User: How does a nanobody grip a surface where greasy side chains lie among glutamates, across helices and a strand edge? The target is a YCII-related domain-containing protein.

Target sequence: MYIVNLNYIKEVSEVEKHLEEHIKFLEKYYEMGKFICSGRKNPRTGGVILLNAESLSEVEKIILEDPFNINEIAEYEITEFFPTKYNKNFKIFVE

Starting nanobody: QVQLQESGGGLVQAGGSLRLSCAASGSISSLAFMGWYRQAPGKEREQVAGITIVGTIAYADSVKGRFTISRDNDTVYLQMNSLKPEDTAVYYCAARPFGVIRISIRNKYWGQGTQVTVSS

Here is the predicted structure of the unmutated complex.
Amino acid sequence: MYIVNLNYIKEVSEVEKHLEEHIKFLEKYYEMGKFICSGRKNPRTGGVILLNAESLSEVEKIILEDPFNINEIAEYEITEFFPTKYNKNFKIFVE
Amino acid sequence: QVQLQESGGGLVQAGGSLRLSCAASGSISSLAFMGWYRQAPGKEREQVAGITIVGTIAYADSVKGRFTISRDNDTVYLQMNSLKPEDTAVYYCAARPFGVIRISIRNKYWGQGTQVTVSS
């Protein structure tokens, strides 16, 4: 399971120019069942995406589809972790 | 290391066309991103166009509909049509590696640049 930490490197006004396209990218991967949840950080310095993927290479390829990546809006840090403890209602995402 | 070599720059009249190419060479497995940047005298360098290994493409608003980026493995092309005097700049090829856990927008590899001059 992977956490993608997204950090804005441009002003929020530039982020907003690409926000609609970024939302379409998110919707694609929710529909594929890859994205579990995502949200804006507080303070609004970026976002976080929780996802399942087969490899780090797959996660990197997914990020390269993000309009925020190619338009130089955001930078990303990928963390892989293995859920060993979780709420019983979260089990459907662990297996 | 990776070396990037641009070609295809020159002098052209307004309304004309040029095709830039950039070939990557050296010891590399793949490039996640290749792009074109330009810098006019006294101005900041700006992204003109970019293309990823997964086929995602972006253009600067100032060149949309006039410029087309394409990629064949480790060679990137920029077809520039309907050129304007304001397109005059040094054009740089740049690239970022694949297989990283920290995806930066800072390009790791840069070409030496090719001059494009558009006369009125």
């Amino acid at each position: 399971m992977y956490i993608v930490n997204l950090n804005y490197i441009k002003e929020v006004s530039e982020v907003e120019k690409h926000l609609e396209e970024h939302i379409k990218f998110l919707e694609k991967y929710y529909e594929m069942g890859k994205f579990i949840c995502s949200g804006r950080k507080n303070p609004r310095t970026g976002g976080v995406i929780l996802l399942n993927a087969e490899s780090l290479s797959e996660v990197e390829k997914i990020i390269l589809e993000d309009p925020f990546n190619i338009n130089e809006i955001a930078e990303y840090e990928i963390t892989e972790f293995f859920p060993t403890k979780y709420n019983k209602n979260f089990k459907i995402f662990v297996e | 290391q990776v070396q990037l070599q641009e070609s295809g720059g020159g002098l052209v009249q307004a309304g004309g066309s040029l095709r830039l190419s950039c070939a990557a060479s050296g010891s590399i497995s793949s490039l996640a991103f290749m792009g074109w940047y330009r810098q006019a005298p006294g101005k900041e360098r700006e992204q003109v166009a970019g293309i990823t290994i997964v086929g995602t493409i972006a253009y600067a608003d100032s060149v949309k509909g006039r410029f087309t980026i394409s990629r064949d493995n480790d060679t990137v092309y920029l077809q520039m049509n309907s050129l304007k005097p304001e397109d005059t700049a040094v054009y740089y090829c740049a690239a970022r590696p694949f297989g990283v856990i920290r995806i930066s927008i800072r390009n790791k590899y840069w070409g030496q640049g090719t001059q494009v001059t558009v006369s009125s």

Expert: It has to cover hydrophobic patches while satisfying nearby charges and backbone groups. Initially, CDR1 and CDR2 cover target Leu64 and Ile70, while CDR3 pairs with the backbone of target Tyr76 and Ile78. Numbering is sequential along each chain. All structures and binding effects here are computed, not measured, and may be mistaken.

User: Any binding penalty from changing the binder's phenylalanine 33 to valine and arginine 96 to leucine?

Expert: Yes, a predicted penalty. In CDR1, Val33 only grazes target Ile70, where the ring rested, and in CDR3, Leu96 forfeits the salt bridge to target Glu72. Either loss could matter.

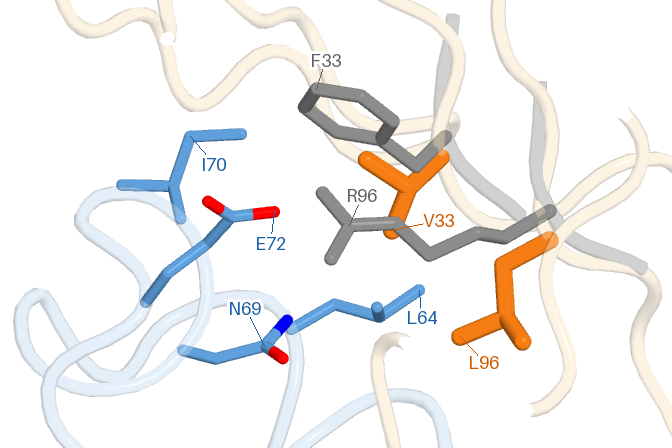
Phenylalanine 33 to valine and arginine 96 to leucine, old side chains gray and new orange, with target Ile70 and Glu72 in blue. Each close-up shows one of several predicted models, with close polar atoms joined by dashes; the text counts only contacts that most of the models share.

User: How would you categorise alanine 32 to isoleucine, valine 54 to arginine and serine 104 to threonine?

Expert: Strongly affinity-reducing, by prediction. Ala32 and Val54 originally touch target Leu64, so larger residues may crowd it, but this mutant has no reliable bound model.

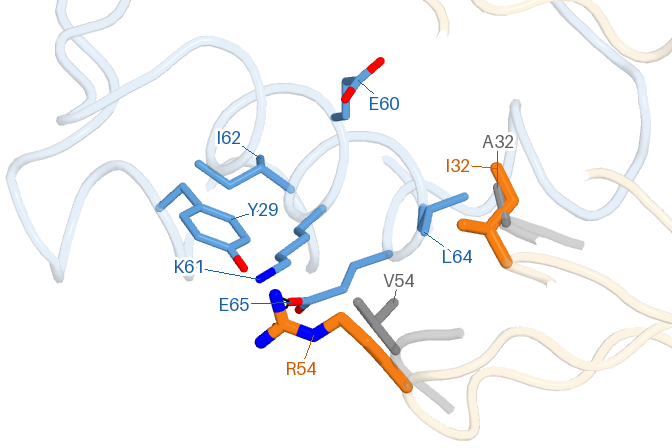
Valine 54 to arginine and alanine 32 to isoleucine, near target Lys61 and Leu64.

User: Do glycine 50 to aspartate, isoleucine 103 to proline and asparagine 107 to phenylalanine sacrifice binding strength?

Expert: Yes, much predicted strength is sacrificed, and the pose is uncertain. Ile103 pairs with the backbone of target Tyr76; proline lacks an amide hydrogen and plausibly disrupts that pairing.

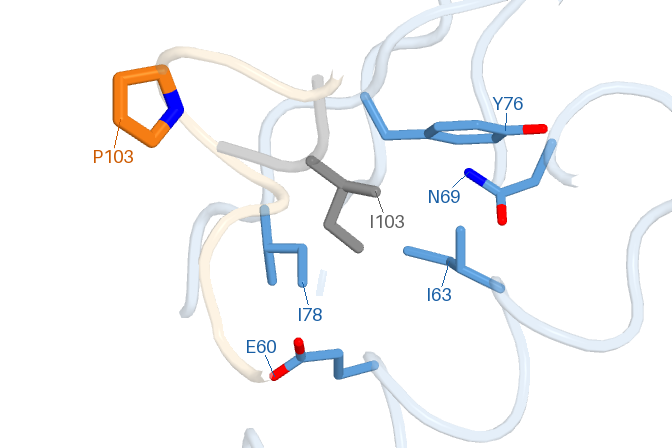
Isoleucine 103 to proline, overlaid on the earlier pose, near target Ile63 and Tyr76.

User: Good or bad for binding: glycine 50 to leucine, phenylalanine 98 to serine and isoleucine 105 to valine?

Expert: Very bad, as modelled, with no dependable pose. Serine probably cannot replace Phe98's broad contact with the target helix around Lys61 and Leu64, though the other substitutions may contribute.

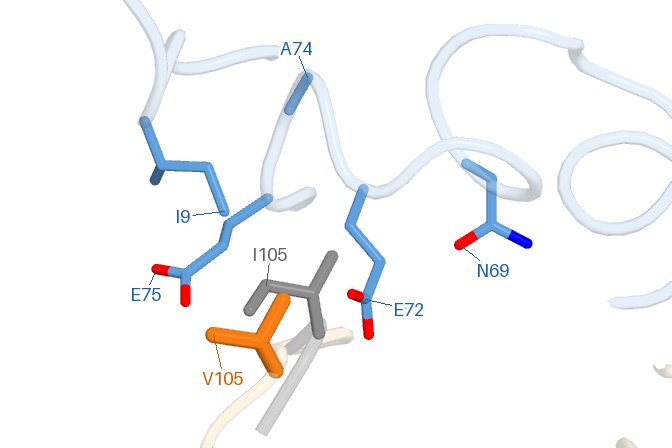
Isoleucine 105 to valine, near target Ile9 and Glu72.

User: Any penalty from threonine 56 to tyrosine, phenylalanine 98 to tyrosine and serine 104 to arginine?

Expert: Yes, a large predicted one. Bulkier residues might break the hydrogen bonds from Thr56 to target Leu64's backbone and from Ser104 to target Glu75, but the mutant cannot be placed reliably.

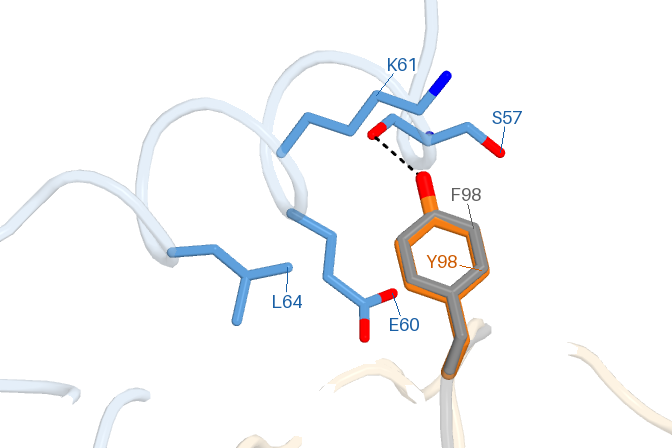
Phenylalanine 98 to tyrosine, near target Glu60, Lys61 and Leu64.

User: Categorise phenylalanine 33 to histidine, glycine 99 to arginine and valine 100 to phenylalanine.

Expert: Sharply affinity-reducing, the prediction says, and no trustworthy pose emerges. The backbones of Gly99 and Val100 originally hydrogen-bond to target Glu60, an approach that large side chains may hinder.

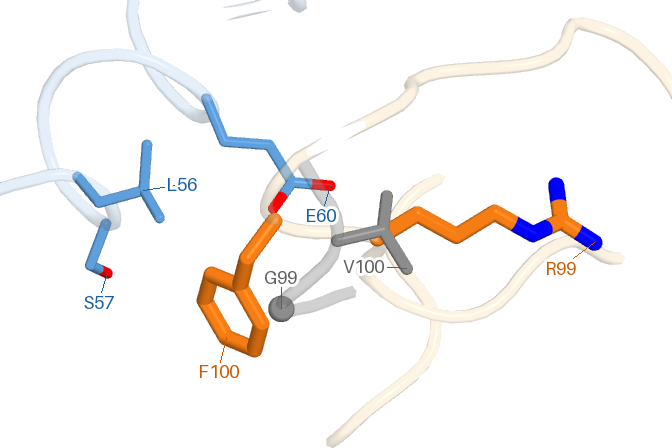
Valine 100 to phenylalanine and glycine 99 to arginine, near target Leu56 and Glu60.

User: Do threonine 52 to valine, isoleucine 103 to serine and isoleucine 105 to arginine sacrifice strength?

Expert: Yes, predicted strength falls steeply. Val52 keeps threonine's contacts, but Ser103 leaves target Ile63 and Tyr76, and Arg105 leaves target Ile9 and Glu72. Backbone pairing also goes, suggesting that nonpolar side chains hold CDR3 against the strand.

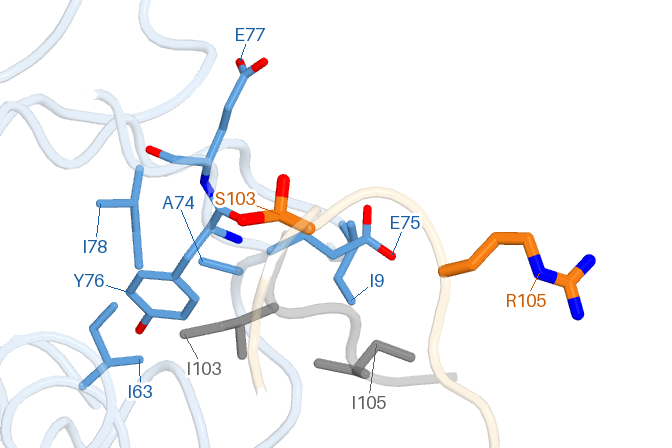
Isoleucine 103 to serine and isoleucine 105 to arginine, near target Ile9, Glu75 and Tyr76.

User: Good or bad: isoleucine 53 to valine, proline 97 to leucine and valine 100 to glycine?

Expert: Good for predicted binding, and this mutant replaces the start as the working design. Val53 still skims target Leu64, Leu97 has no lasting contact, and Gly100 retains the backbone bond to target Glu60. The contacts don't explain the gain; glycine may ease the loop's turn.

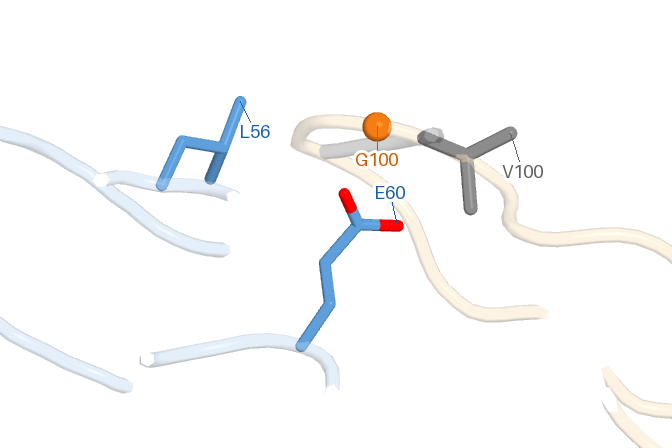
Valine 100 to glycine, near target Leu56 and Glu60.

User: Any penalty from phenylalanine 33 to glutamine, glycine 50 to aspartate and glycine 100 to alanine?

Expert: Yes, a heavy one is predicted. Gln33 trades packing against target Ile70 for a hydrogen bond to target Asn69, and Asp50 approaches target Glu72, probably repelling it. Ala100 keeps the backbone bond.

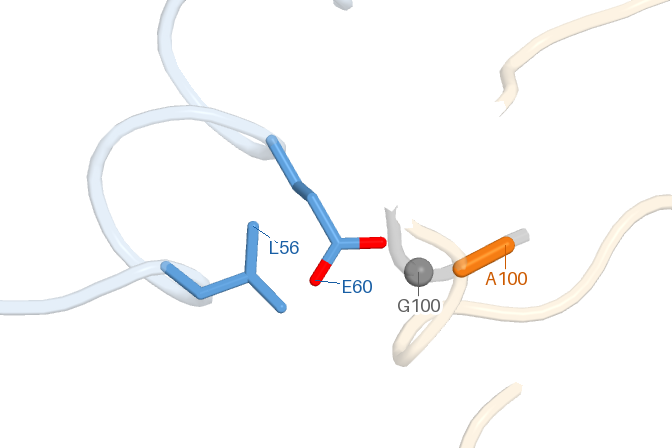
Glycine 100 to alanine, near target Leu56 and Glu60.

User: Categorise isoleucine 105 to proline.

Expert: Affinity-enhancing, by prediction, so it joins the working design. Pro105 loses the backbone hydrogen bond to target Glu75 but stays against target Ile9 and Glu72, while Ile103 and Ser104 gain packing. The ring may hold CDR3 in a suitable shape.

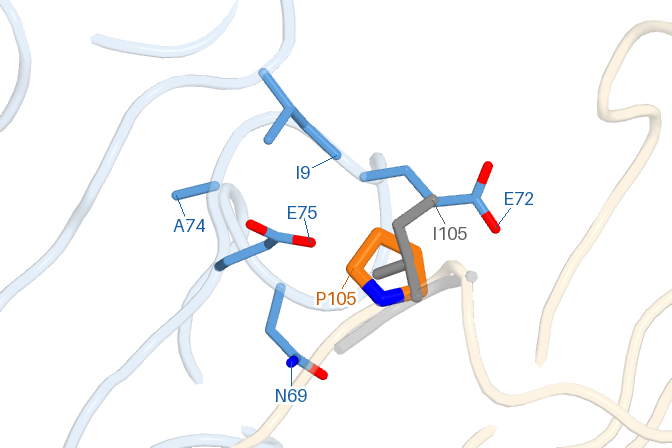
Isoleucine 105 to proline, near target Ile9, Glu72 and Glu75.

User: Do glycine 50 to phenylalanine and isoleucine 101 to methionine sacrifice strength?

Expert: Yes, a great deal, as computed. Met101 preserves the contacts with target Leu56 and Ile78, but despite gains elsewhere, binder Thr56 loses its bond to target Leu64. Bulk at position 50 may displace CDR2.

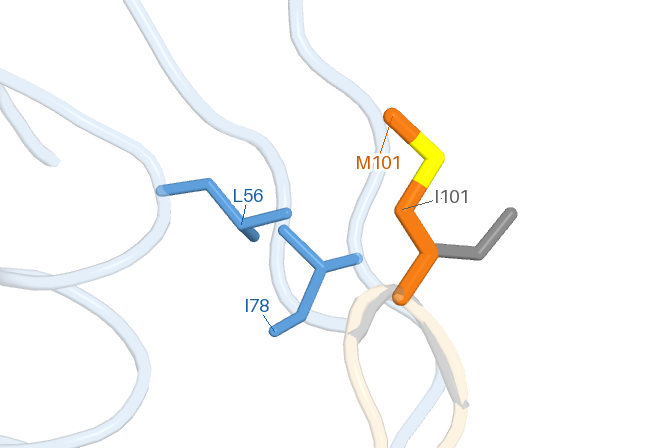
Isoleucine 101 to methionine, near target Leu56 and Ile78.

User: Good or bad: phenylalanine 33 to valine, valine 54 to serine and arginine 96 to histidine?

Expert: Very bad in the prediction, which settles on no credible pose. Smaller residues probably uncover target Leu64 and Ile70, and histidine may not reach target Asn69, Arg96's current hydrogen-bond partner.

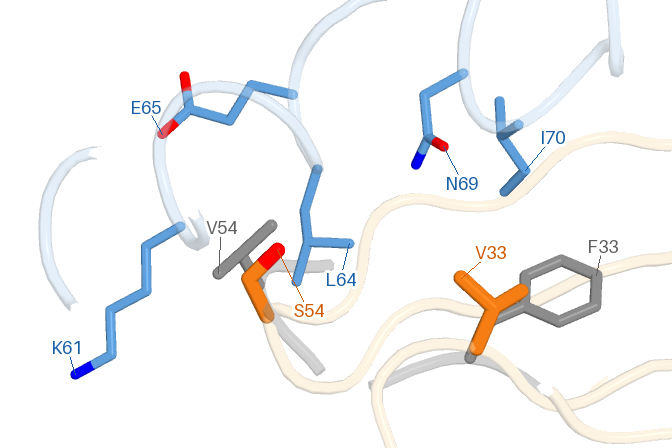
Valine 54 to serine and phenylalanine 33 to valine, near target Leu64 and Ile70.

User: Any penalty from arginine 96 to asparagine, glycine 99 to glutamate and glycine 100 to leucine?

Expert: Yes, a severe one is expected. Asn96 drops the bond to target Asn69, and both backbone bonds to target Glu60 vanish. Glu99 also brings a potentially repulsive charge toward that glutamate.

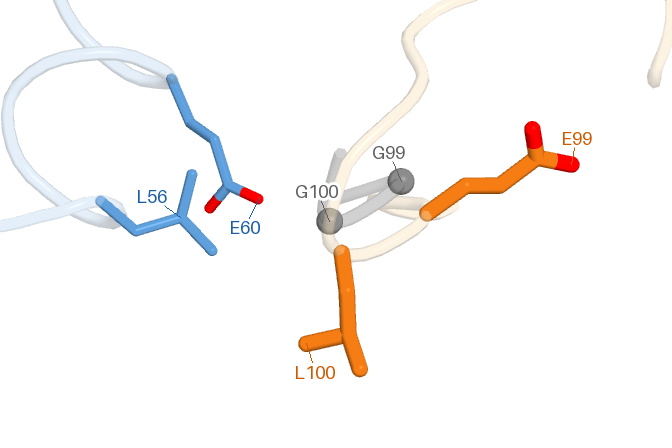
Glycine 100 to leucine and glycine 99 to glutamate, near target Leu56 and Glu60.

User: Categorise valine 54 to alanine with isoleucine 57 to valine.

Expert: Strongly affinity-reducing, as modelled. Ala54 no longer reaches target Lys61 and Leu64, and binder Thr56 loses its hold too, while position 57 remains peripheral. Modest trimming seems to loosen CDR2.

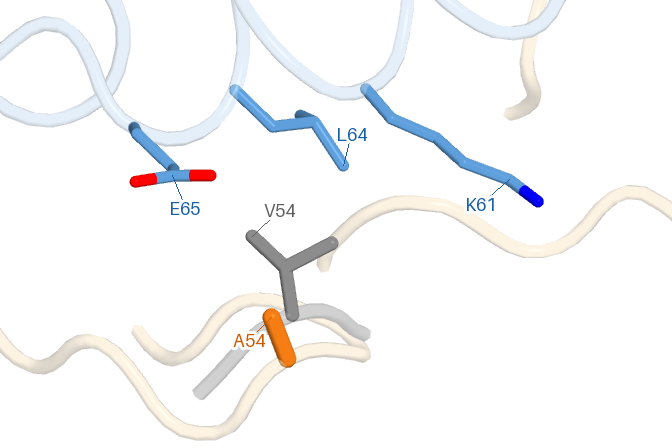
Valine 54 to alanine, near target Lys61 and Leu64.

User: Do alanine 32 to valine, phenylalanine 33 to serine and glycine 100 to alanine sacrifice strength?

Expert: Yes, the predicted loss is large. Val32 still meets target Leu64, but Ser33 scarcely reaches target Ile70, and both backbone bonds to target Glu60 disappear, apparently weakening separate anchors at once.

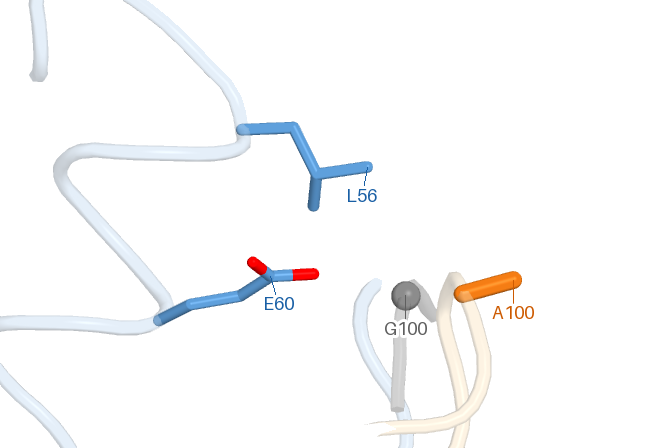
Glycine 100 to alanine, beside target Leu56 and Glu60.

User: Good or bad: valine 54 to leucine, arginine 102 to isoleucine and isoleucine 103 to asparagine?

Expert: Very bad for predicted binding. Leu54 leaves target Leu64, and Ile102 cannot keep the salt bridge to target Glu77. Polar Asn103 bonds to target Asn69, abandoning target Ile63 and the pairing with Tyr76.

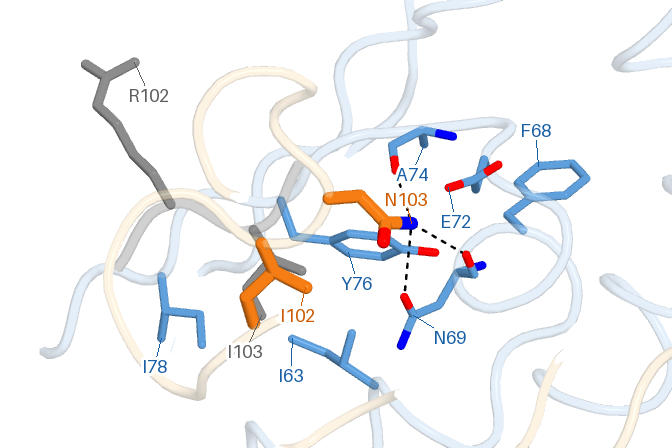
Isoleucine 103 to asparagine and arginine 102 to isoleucine, the old binder overlaid on the new pose, near target Ile63, Asn69 and Tyr76.

User: Any penalty from valine 54 to methionine, phenylalanine 98 to proline and arginine 106 to lysine?

Expert: Essentially none predicted, and no bonus either, so the working design stands. Met54 still covers target Lys61 and Leu64, and Lys106 preserves a salt bridge to target Glu75. Pro98 sheds most of phenylalanine's contacts, so that aromatic ring appears dispensable in this combination.

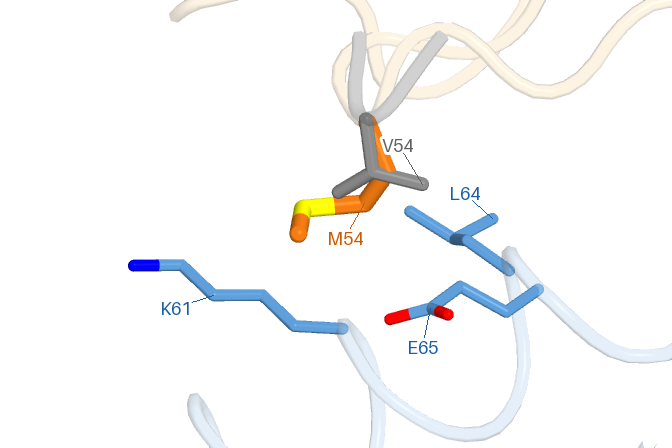
Valine 54 to methionine, near target Lys61 and Leu64.

User: Categorise isoleucine 101 to phenylalanine with serine 104 to aspartate.

Expert: Affinity-enhancing, as computed, and both enter the working design. Phe101 keeps the backbone pairing and extends its packing from target Leu56 to Ile78, while Pro105 gains target Ala74 and Glu75. Asp104 swaps a hydrogen bond to that glutamate for a close like charge, which the added packing may outweigh.

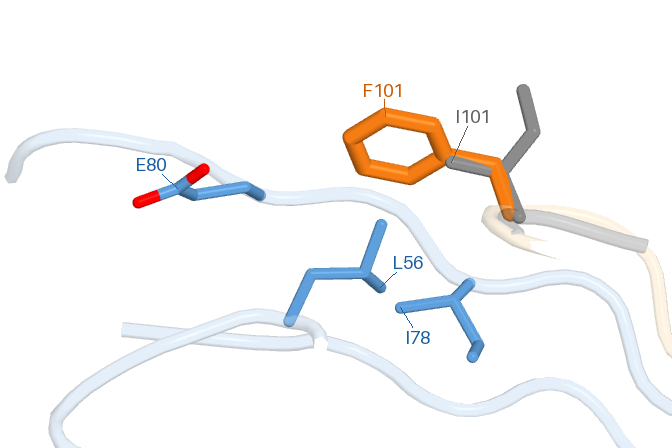
Isoleucine 101 to phenylalanine, near target Leu56 and Ile78.

User: Do phenylalanine 33 to glutamine, arginine 96 to histidine and glycine 100 to histidine sacrifice strength?

Expert: Yes, predicted strength is sacrificed. Gln33 takes over Arg96's bond to target Asn69, but binder positions 33, 52 and 56 stop covering target Ile70. His100 also loses the backbone bond to target Glu60.

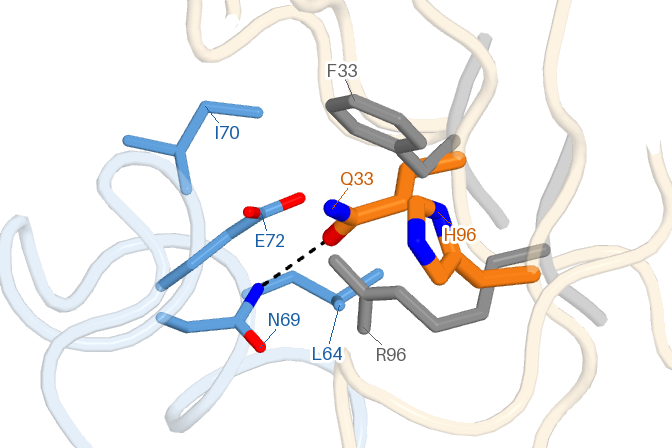
Phenylalanine 33 to glutamine and arginine 96 to histidine, near target Asn69, Ile70 and Glu72.

User: Which design comes out best overall?

Expert: The working design, which has a confidently modelled interface and is predicted to bind far better than the start. It carries Val53, Leu97, Gly100, Phe101, Asp104 and Pro105.

Its sequence: QVQLQESGGGLVQAGGSLRLSCAASGSISSLAFMGWYRQAPGKEREQVAGITVVGTIAYADSVKGRFTISRDNDTVYLQMNSLKPEDTAVYYCAARLFGGFRIDPRNKYWGQGTQVTVSS

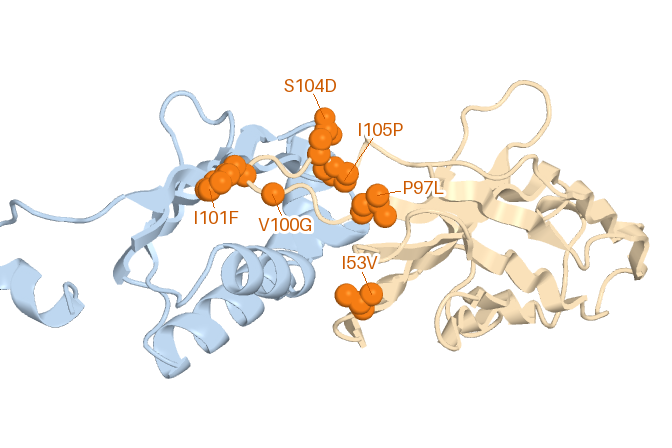
The final complex, target pale blue and binder pale orange, with substituted side chains as orange spheres.

User: What does this target want from a binder?

Expert: The predictions favor a CDR3 paired with the target strand at Tyr76 and Ile78, supported by nonpolar Phe101, Ile103 and Pro105; only the proline's benefit is shown in isolation. They favor glycines at 99 and 100, offering backbone to target Glu60, and positive side chains at 102, 106 and 108, facing target Glu77, Glu75 and Glu72 respectively.

Around the helices, they favor binder Phe33, Thr52, Thr56 and a nonpolar residue such as valine at 54 covering target Leu64 and Ile70, with hydrogen bonds from binder Tyr37, Gln47 and Arg96 alongside. Judging from combined substitutions, they disfavor bulk or negative charge at binder position 50, small or polar residues at 33 and 54, larger residues at 99 and 100, and proline or polar residues at 103.